Nanobody variants against a Bacillaceae DUF2642 protein

The target is a DUF2642 domain-containing protein from Bacillaceae, and the sequence used here may be just one domain of it.

Target sequence: MTKEIKIDNKKGGKKMNYDLFIVLSGLLGRTVTVSTDFAPVTGILSSIQFDYIVINEAAGTVVFVPTLAINSVREPI

The site is a largely hydrophobic patch of beta strands and neighbouring loops. The binder is a nanobody (VHH), with residues numbered sequentially along the chain rather than by an antibody scheme.

Starting nanobody: QLQLQESGPGLVKPSETLSLTCTVSGGSVLSSNYYSSWIRQPPGKGLEWIGHILHDEITKYNPSLKNRVTISVDTSKNQFSLKLSSVTAADTAVYYCARLLAGARKITSRGQGTLVTVSS

Backbone model:
């Protein structure tokens, strides 16, 4: 069982999302699955930036996921 | 089929402007499905998104680069360009032009990359 942490980005304060930053910081360098407004993204969380995160997918593809588009984060087993 | 090729000087002096051009072949430089984008990888670090230009020529830039970035397009040559002003040693990196899926920002194509060194 993996724990899914849902992110509430519907409150208006996008720039002070400490809960998302704390969750992502604990997952840096680990494989995550991120649910987004687009397609889900699974890969290694390689960077956390102000407006986006970088996920390296297993096939070698890189995704620059906007933080405002993140709906949930989990670690797959 | 689709190819992207970076060109420009590999050595830039501190405080000057880094200038690169990406030539796109096998597809249009402007497309509603893709962003024409610049990314870079500093030595020993991960990929950093610099910015991109949309099909309507609206630009979006990484705010950490503090307004030093200009991305422009020349549709007659099927090219888009990067200018990064006031460079320092921290701007030394391999620079890639890339095609990102619109919205998701997933890299679908990129060039080979070109090393730009900022040094006196």
């Amino acid at each position: 069982m993996t724990k899914e942490i849902k992110i509430d980005n519907k409150k208006g304060g996008k720039k002070m999302n400490y809960d998302l930053f704390i969750v992502l910081s604990g997952l840096l360098g680990r494989t995550v699955t991120v649910s987004t407004d687009f397609a889900p993204v699974t890969g290694i969380l390689s960077s956390i930036q102000f407006d986006y995160i970088v996920i390296n997918e297993a096939a070698g593809t890189v995704v620059f996921v906007p933080t405002l588009a993140i709906n949930s984060v989990r670690e797959p087993i | 089929q689709l190819q992207l090729q970076e060109s420009g000087p590999g050595l830039v002096k501190p405080s000057e402007t880094l200038s690169l051009t990406c030539t796109v072949s096998g597809g249009s430089v402007l497309s509603s499905n893709y962003y024409s984008s610049w990314i870079r990888q500093p030595p020993g670090k991960g990929l950093e998104w610099i910015g991109h230009i949309l099909h309507d020529e609206i630009t979006k830039y990484n705010p950490s680069l503090k307004n030093r970035v200009t991305i422009s397009v020349d549709t007659s040559k099927n090219q888009f360009s990067l200018k990064l002003s006031s460079v320092t040693a921290a701007d030394t990196a391999v620079y890639y032009c890339a095609r990102l899926l619109a919205g998701a920002r997933k890299i679908t194509s990129r060039g080979q990359g070109t090393l730009v060194t900022v040094s006196s």

The target strand from T61 to P66 runs through the site, flanked by aromatic F38 and Y52 and acidic D51 and E57. The starting nanobody pairs its CDR3 backbone with that strand. From its framework, I39, L47 and W49 gather around target F64, while W49 and N62 hydrogen bond to target Y52.

All structures and changes in binding described here are computed, not measured. Each design is compared with the baseline, meaning the best design up to that point, initially the starting nanobody.

1. G103H comes out far behind in the prediction. The original CDR3 glycine only grazes target F38 and P66, and with histidine the nanobody cannot be placed reliably on the target. A bulky ring may not fit this part of the loop.

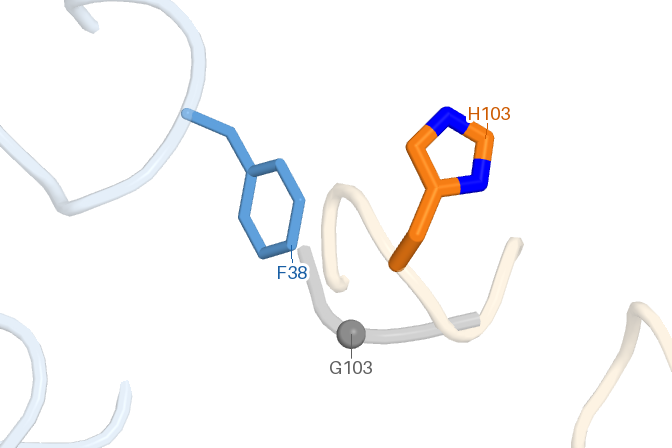
G103H near target F38, with the old residue in gray, the new one in orange and the target's residues in blue. Throughout, dashed lines are the polar contacts of just the one model drawn; the description keeps to bonds found in a majority of the models.

2. G103S is also predicted to impair binding severely, and again the binding geometry is uncertain. Since serine is small, bulk alone is an unlikely explanation. The loop may need backbone angles that glycine adopts easily, or have no room for any side chain. G103 stays.

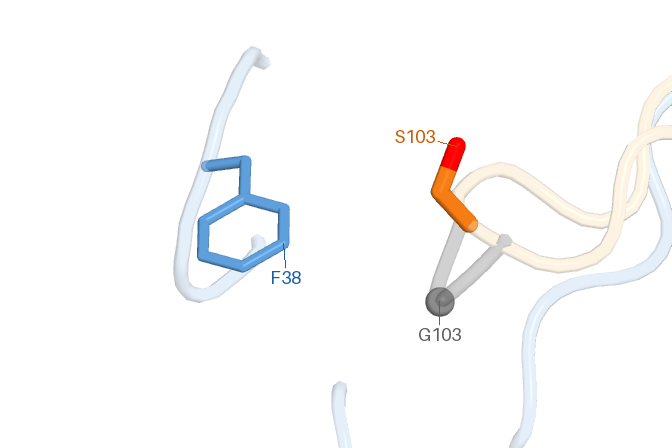
G103S beside target F38.

3. With I107P, the modelled interaction gets much weaker. In CDR3, I107 makes a backbone-to-backbone hydrogen bond with target V62 and rests against V62 and F64. The variant has no dependable pose to inspect, but proline lacks a backbone NH and suits beta strands poorly, so it probably disrupts the pairing.

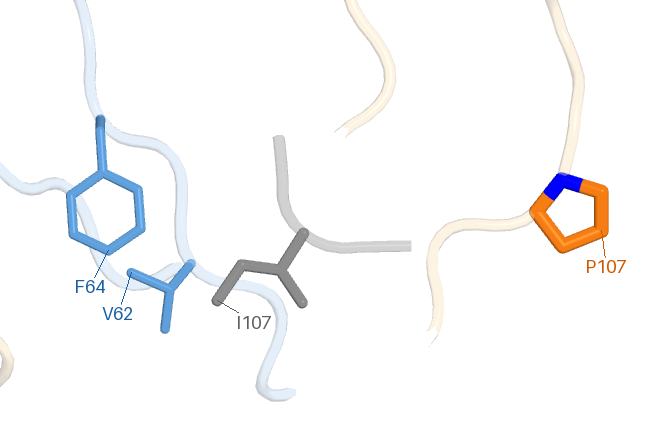
I107P laid onto the baseline's pose, with target V62 and F64.

4. K106S is expected to be a weaker binder. This CDR3 lysine forms a salt bridge with target E57 and lies along target T61 and V63. Serine has neither the charge nor the reach, which plausibly explains the loss, although its own placement is unresolved.

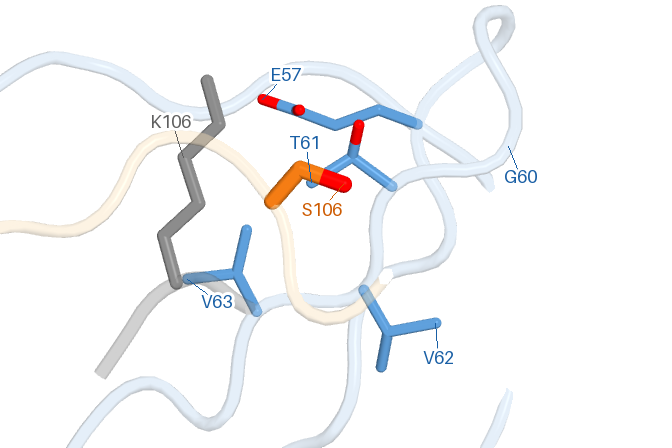
K106S superimposed on the baseline's pose, near target E57, T61 and V63.

5. R105K falls far behind in the prediction. R105, also in CDR3, hydrogen bonds backbone to backbone with target F64 and sits against F64 and P66. Lysine keeps the positive charge yet yields no trustworthy complex, suggesting that charge alone is not enough here.

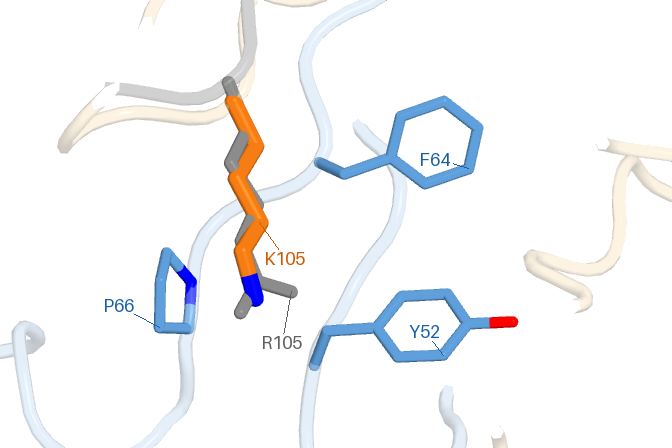
R105K with target Y52, F64 and P66.

6. I107V is predicted to improve binding. Valine keeps isoleucine's backbone bond to target V62 and its packing against V62 and F64, while binder L100 loses its contact with target F64. The contacts do not explain the gain, though a smaller beta-branched side chain may let the strands settle together more comfortably. I107V joins the baseline.

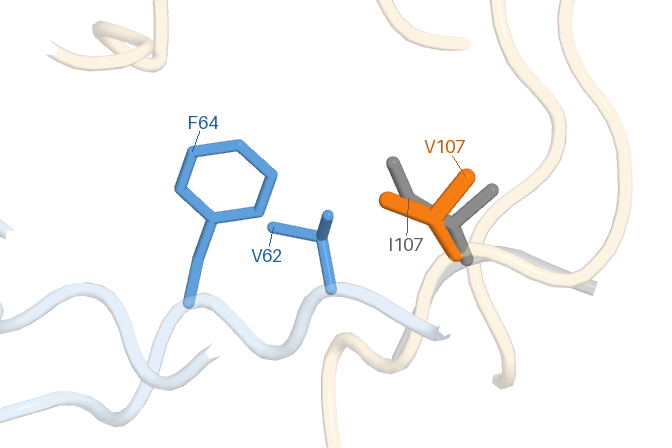
I107V against target V62 and F64.

7. A104Y makes the modelled interaction weaker than that of the I107V baseline. Alanine at this CDR3 position touches target F38, and tyrosine does the same without gaining another partner. Its large ring may be awkward to accommodate, and the mutation is dropped.

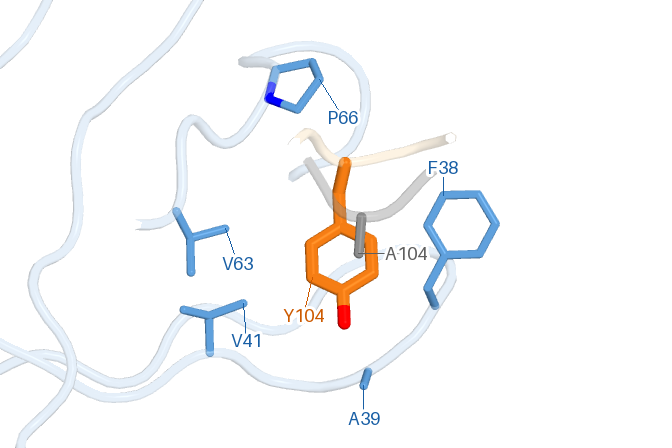
A104Y among target F38, A39, V41, V63 and P66.

8. R105F is expected to bind far more weakly. Arginine lies against target F64 and P66, which might look like good company for another aromatic ring, but no convincing bound arrangement emerges with phenylalanine. Hydrophobic neighbours apparently do not guarantee that a hydrophobic replacement will fit.

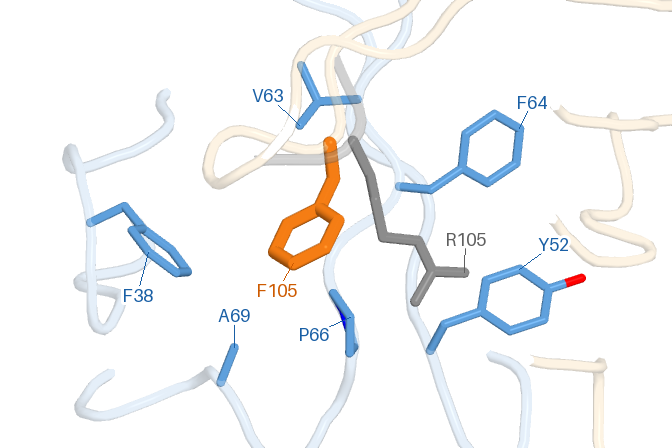
R105F with nearby target residues, including F38, Y52, F64 and P66.

9. K106R comes out ahead in the prediction. Arginine keeps the same partners as lysine, bridging to target E57 and packing along target T61 and V63. The gain may come from geometry, since a flat guanidinium group offers more ways to hydrogen bond to a carboxylate. The baseline is now I107V+K106R.

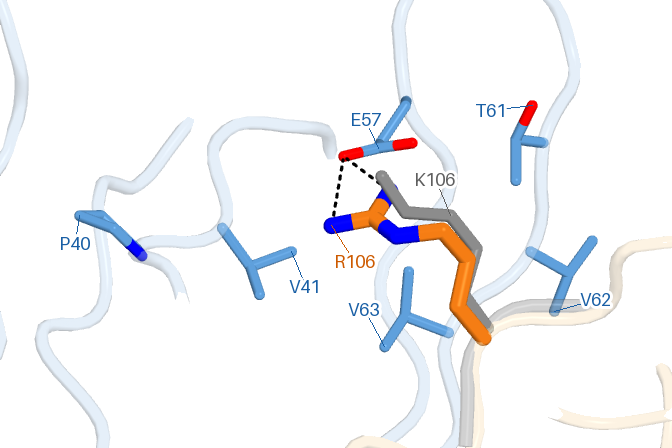
K106R with target E57, T61, V63 and their neighbours.

10. A104Y, this time on the I107V+K106R baseline, is predicted to impair binding greatly. Where alanine meets only target F38, tyrosine now also contacts target A39 and hydrogen bonds to its backbone. These additions do not account for the result, and crowding or loop strain may outweigh them. The baseline keeps alanine.

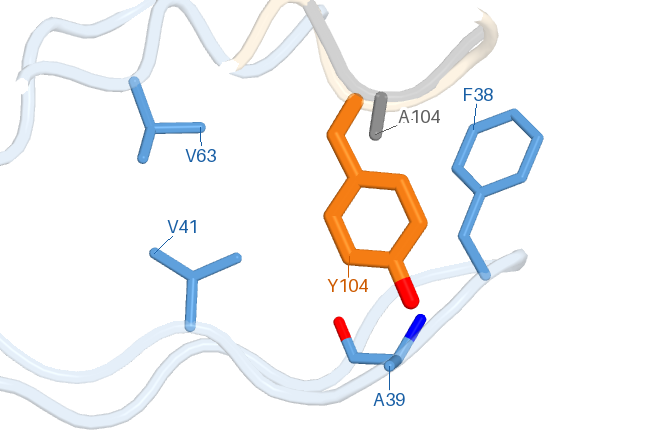
A104Y near target F38, A39, V41 and V63.

11. The modelled interaction gets far weaker with R105W. Arginine has a defined place against target F64 and P66, whereas the tryptophan variant cannot be positioned with confidence. As with phenylalanine, a rigid aromatic group seems a poor substitute for a long, flexible side chain with a polar tip.

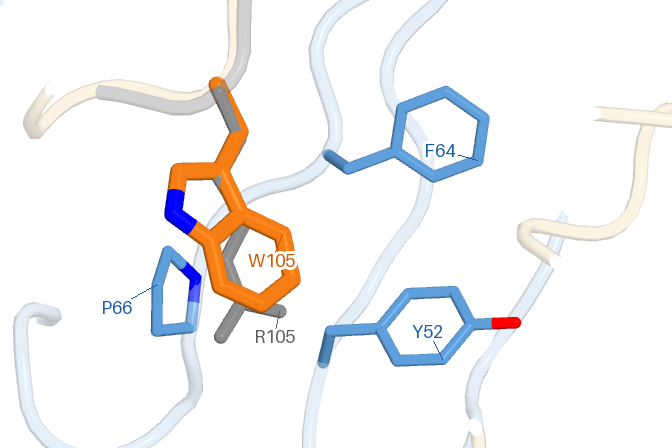
R105W beside target Y52, F64 and P66.

12. R106M is expected to be a much weaker binder, and how it would dock is unclear. Methionine could in principle cover target T61 and V63 as arginine does, but it cannot form the salt bridge to target E57. Together with the serine result, this points to a need for positive charge at binder position 106.

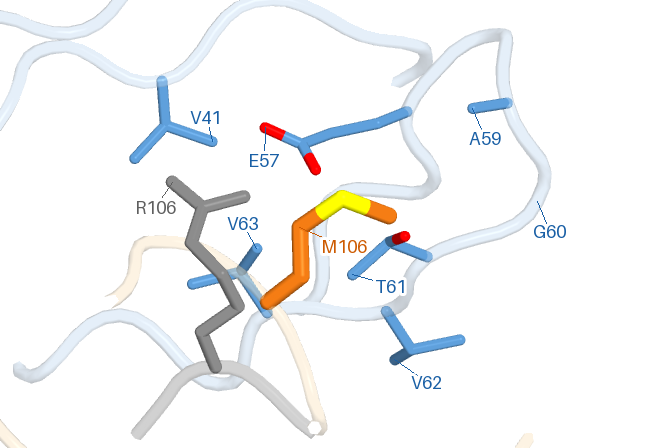
R106M overlaid on the baseline's pose, near target E57, T61 and V63.

13. R105M lands far behind the baseline in the prediction. Methionine preserves both the backbone bond and the packing with target F64, but loses arginine's contact with target P66. That loss may contribute, and the strand pairing alone appears insufficient to explain arginine's advantage.

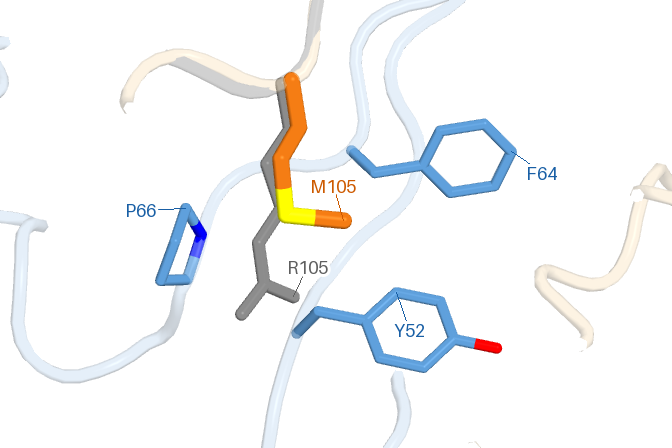
R105M alongside target Y52, F64 and P66.

14. With A104V, the modelled interaction gets stronger. Alanine reaches only target F38, while valine touches F38, V41 and V63. Its compact, branched side chain probably fills a small hydrophobic recess that alanine leaves partly empty and tyrosine fits badly. The baseline becomes I107V+K106R+A104V.

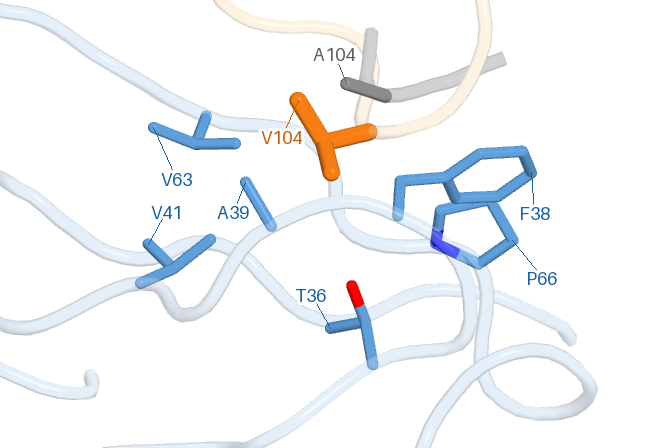
A104V with surrounding target residues, including F38, V41 and V63.

15. R105L is predicted to impair binding. Leucine retains the backbone bond to target F64 and the packing against F64 and P66, but elsewhere binder N62 loses its hydrogen bond to target Y52, perhaps through a small shift of the nanobody. Touching P66 is therefore not sufficient. Arginine's particular shape and guanidinium group may matter, though the contacts do not establish why, and R105 stays.

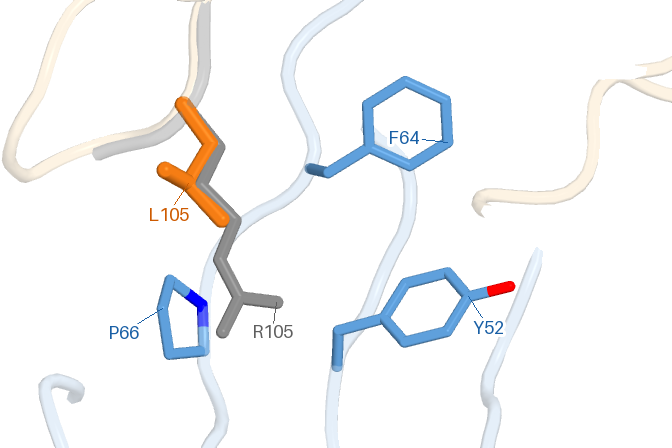
R105L next to target Y52, F64 and P66.

16. K60N leaves predicted binding essentially unchanged. This CDR2 lysine only brushes target D51, and asparagine makes no consistent contact with the target. Despite their opposite charges, the lysine and aspartate seem to contribute little as a pair, and the mutation is not carried forward.

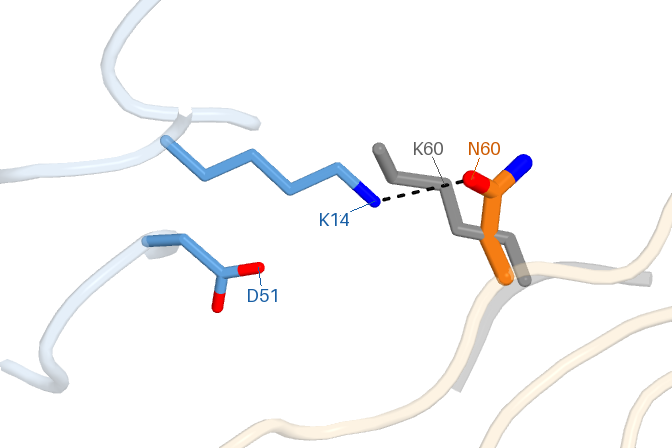
K60N with target K14 and D51.

The best design overall is A104V+K106R+I107V. It comes out far ahead of the starting nanobody in the prediction, and its interface is modelled with confidence.

Final nanobody: QLQLQESGPGLVKPSETLSLTCTVSGGSVLSSNYYSSWIRQPPGKGLEWIGHILHDEITKYNPSLKNRVTISVDTSKNQFSLKLSSVTAADTAVYYCARLLAGVRRVTSRGQGTLVTVSS

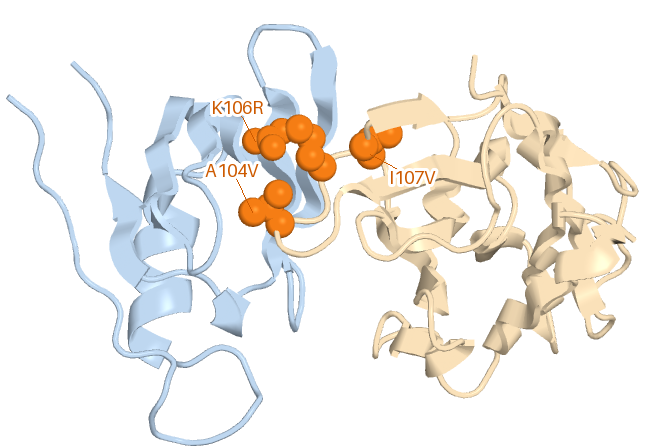
The whole final complex, with the target in pale blue, the nanobody in pale orange and the side chains of A104V, K106R and I107V as orange spheres.

For this target, the predictions favor a CDR3 that pairs with the target strand, using the backbone of binder positions 105 and 107 to hydrogen bond to target F64 and V62. The framework supplies the rest of the interface: I39, L47 and W49 cover target F64, W49 and N62 engage target Y52, and P63 rests against target F50 and D51. Those framework positions are not varied here, so their preferences remain unknown.

Among the side chains tried, the predictions favor glycine at binder position 103, valine at 104 against target F38, V41 and V63, and arginine at 105 over target F64 and P66. At 106 they favor a long, positive side chain facing target E57, with arginine ahead of lysine, and at 107 a compact valine against target V62 and F64. They argue against adding a side chain at 103, placing bulky tyrosine at 104, replacing R105 even with lysine, removing the charge at 106, or putting proline into the paired strand at 107.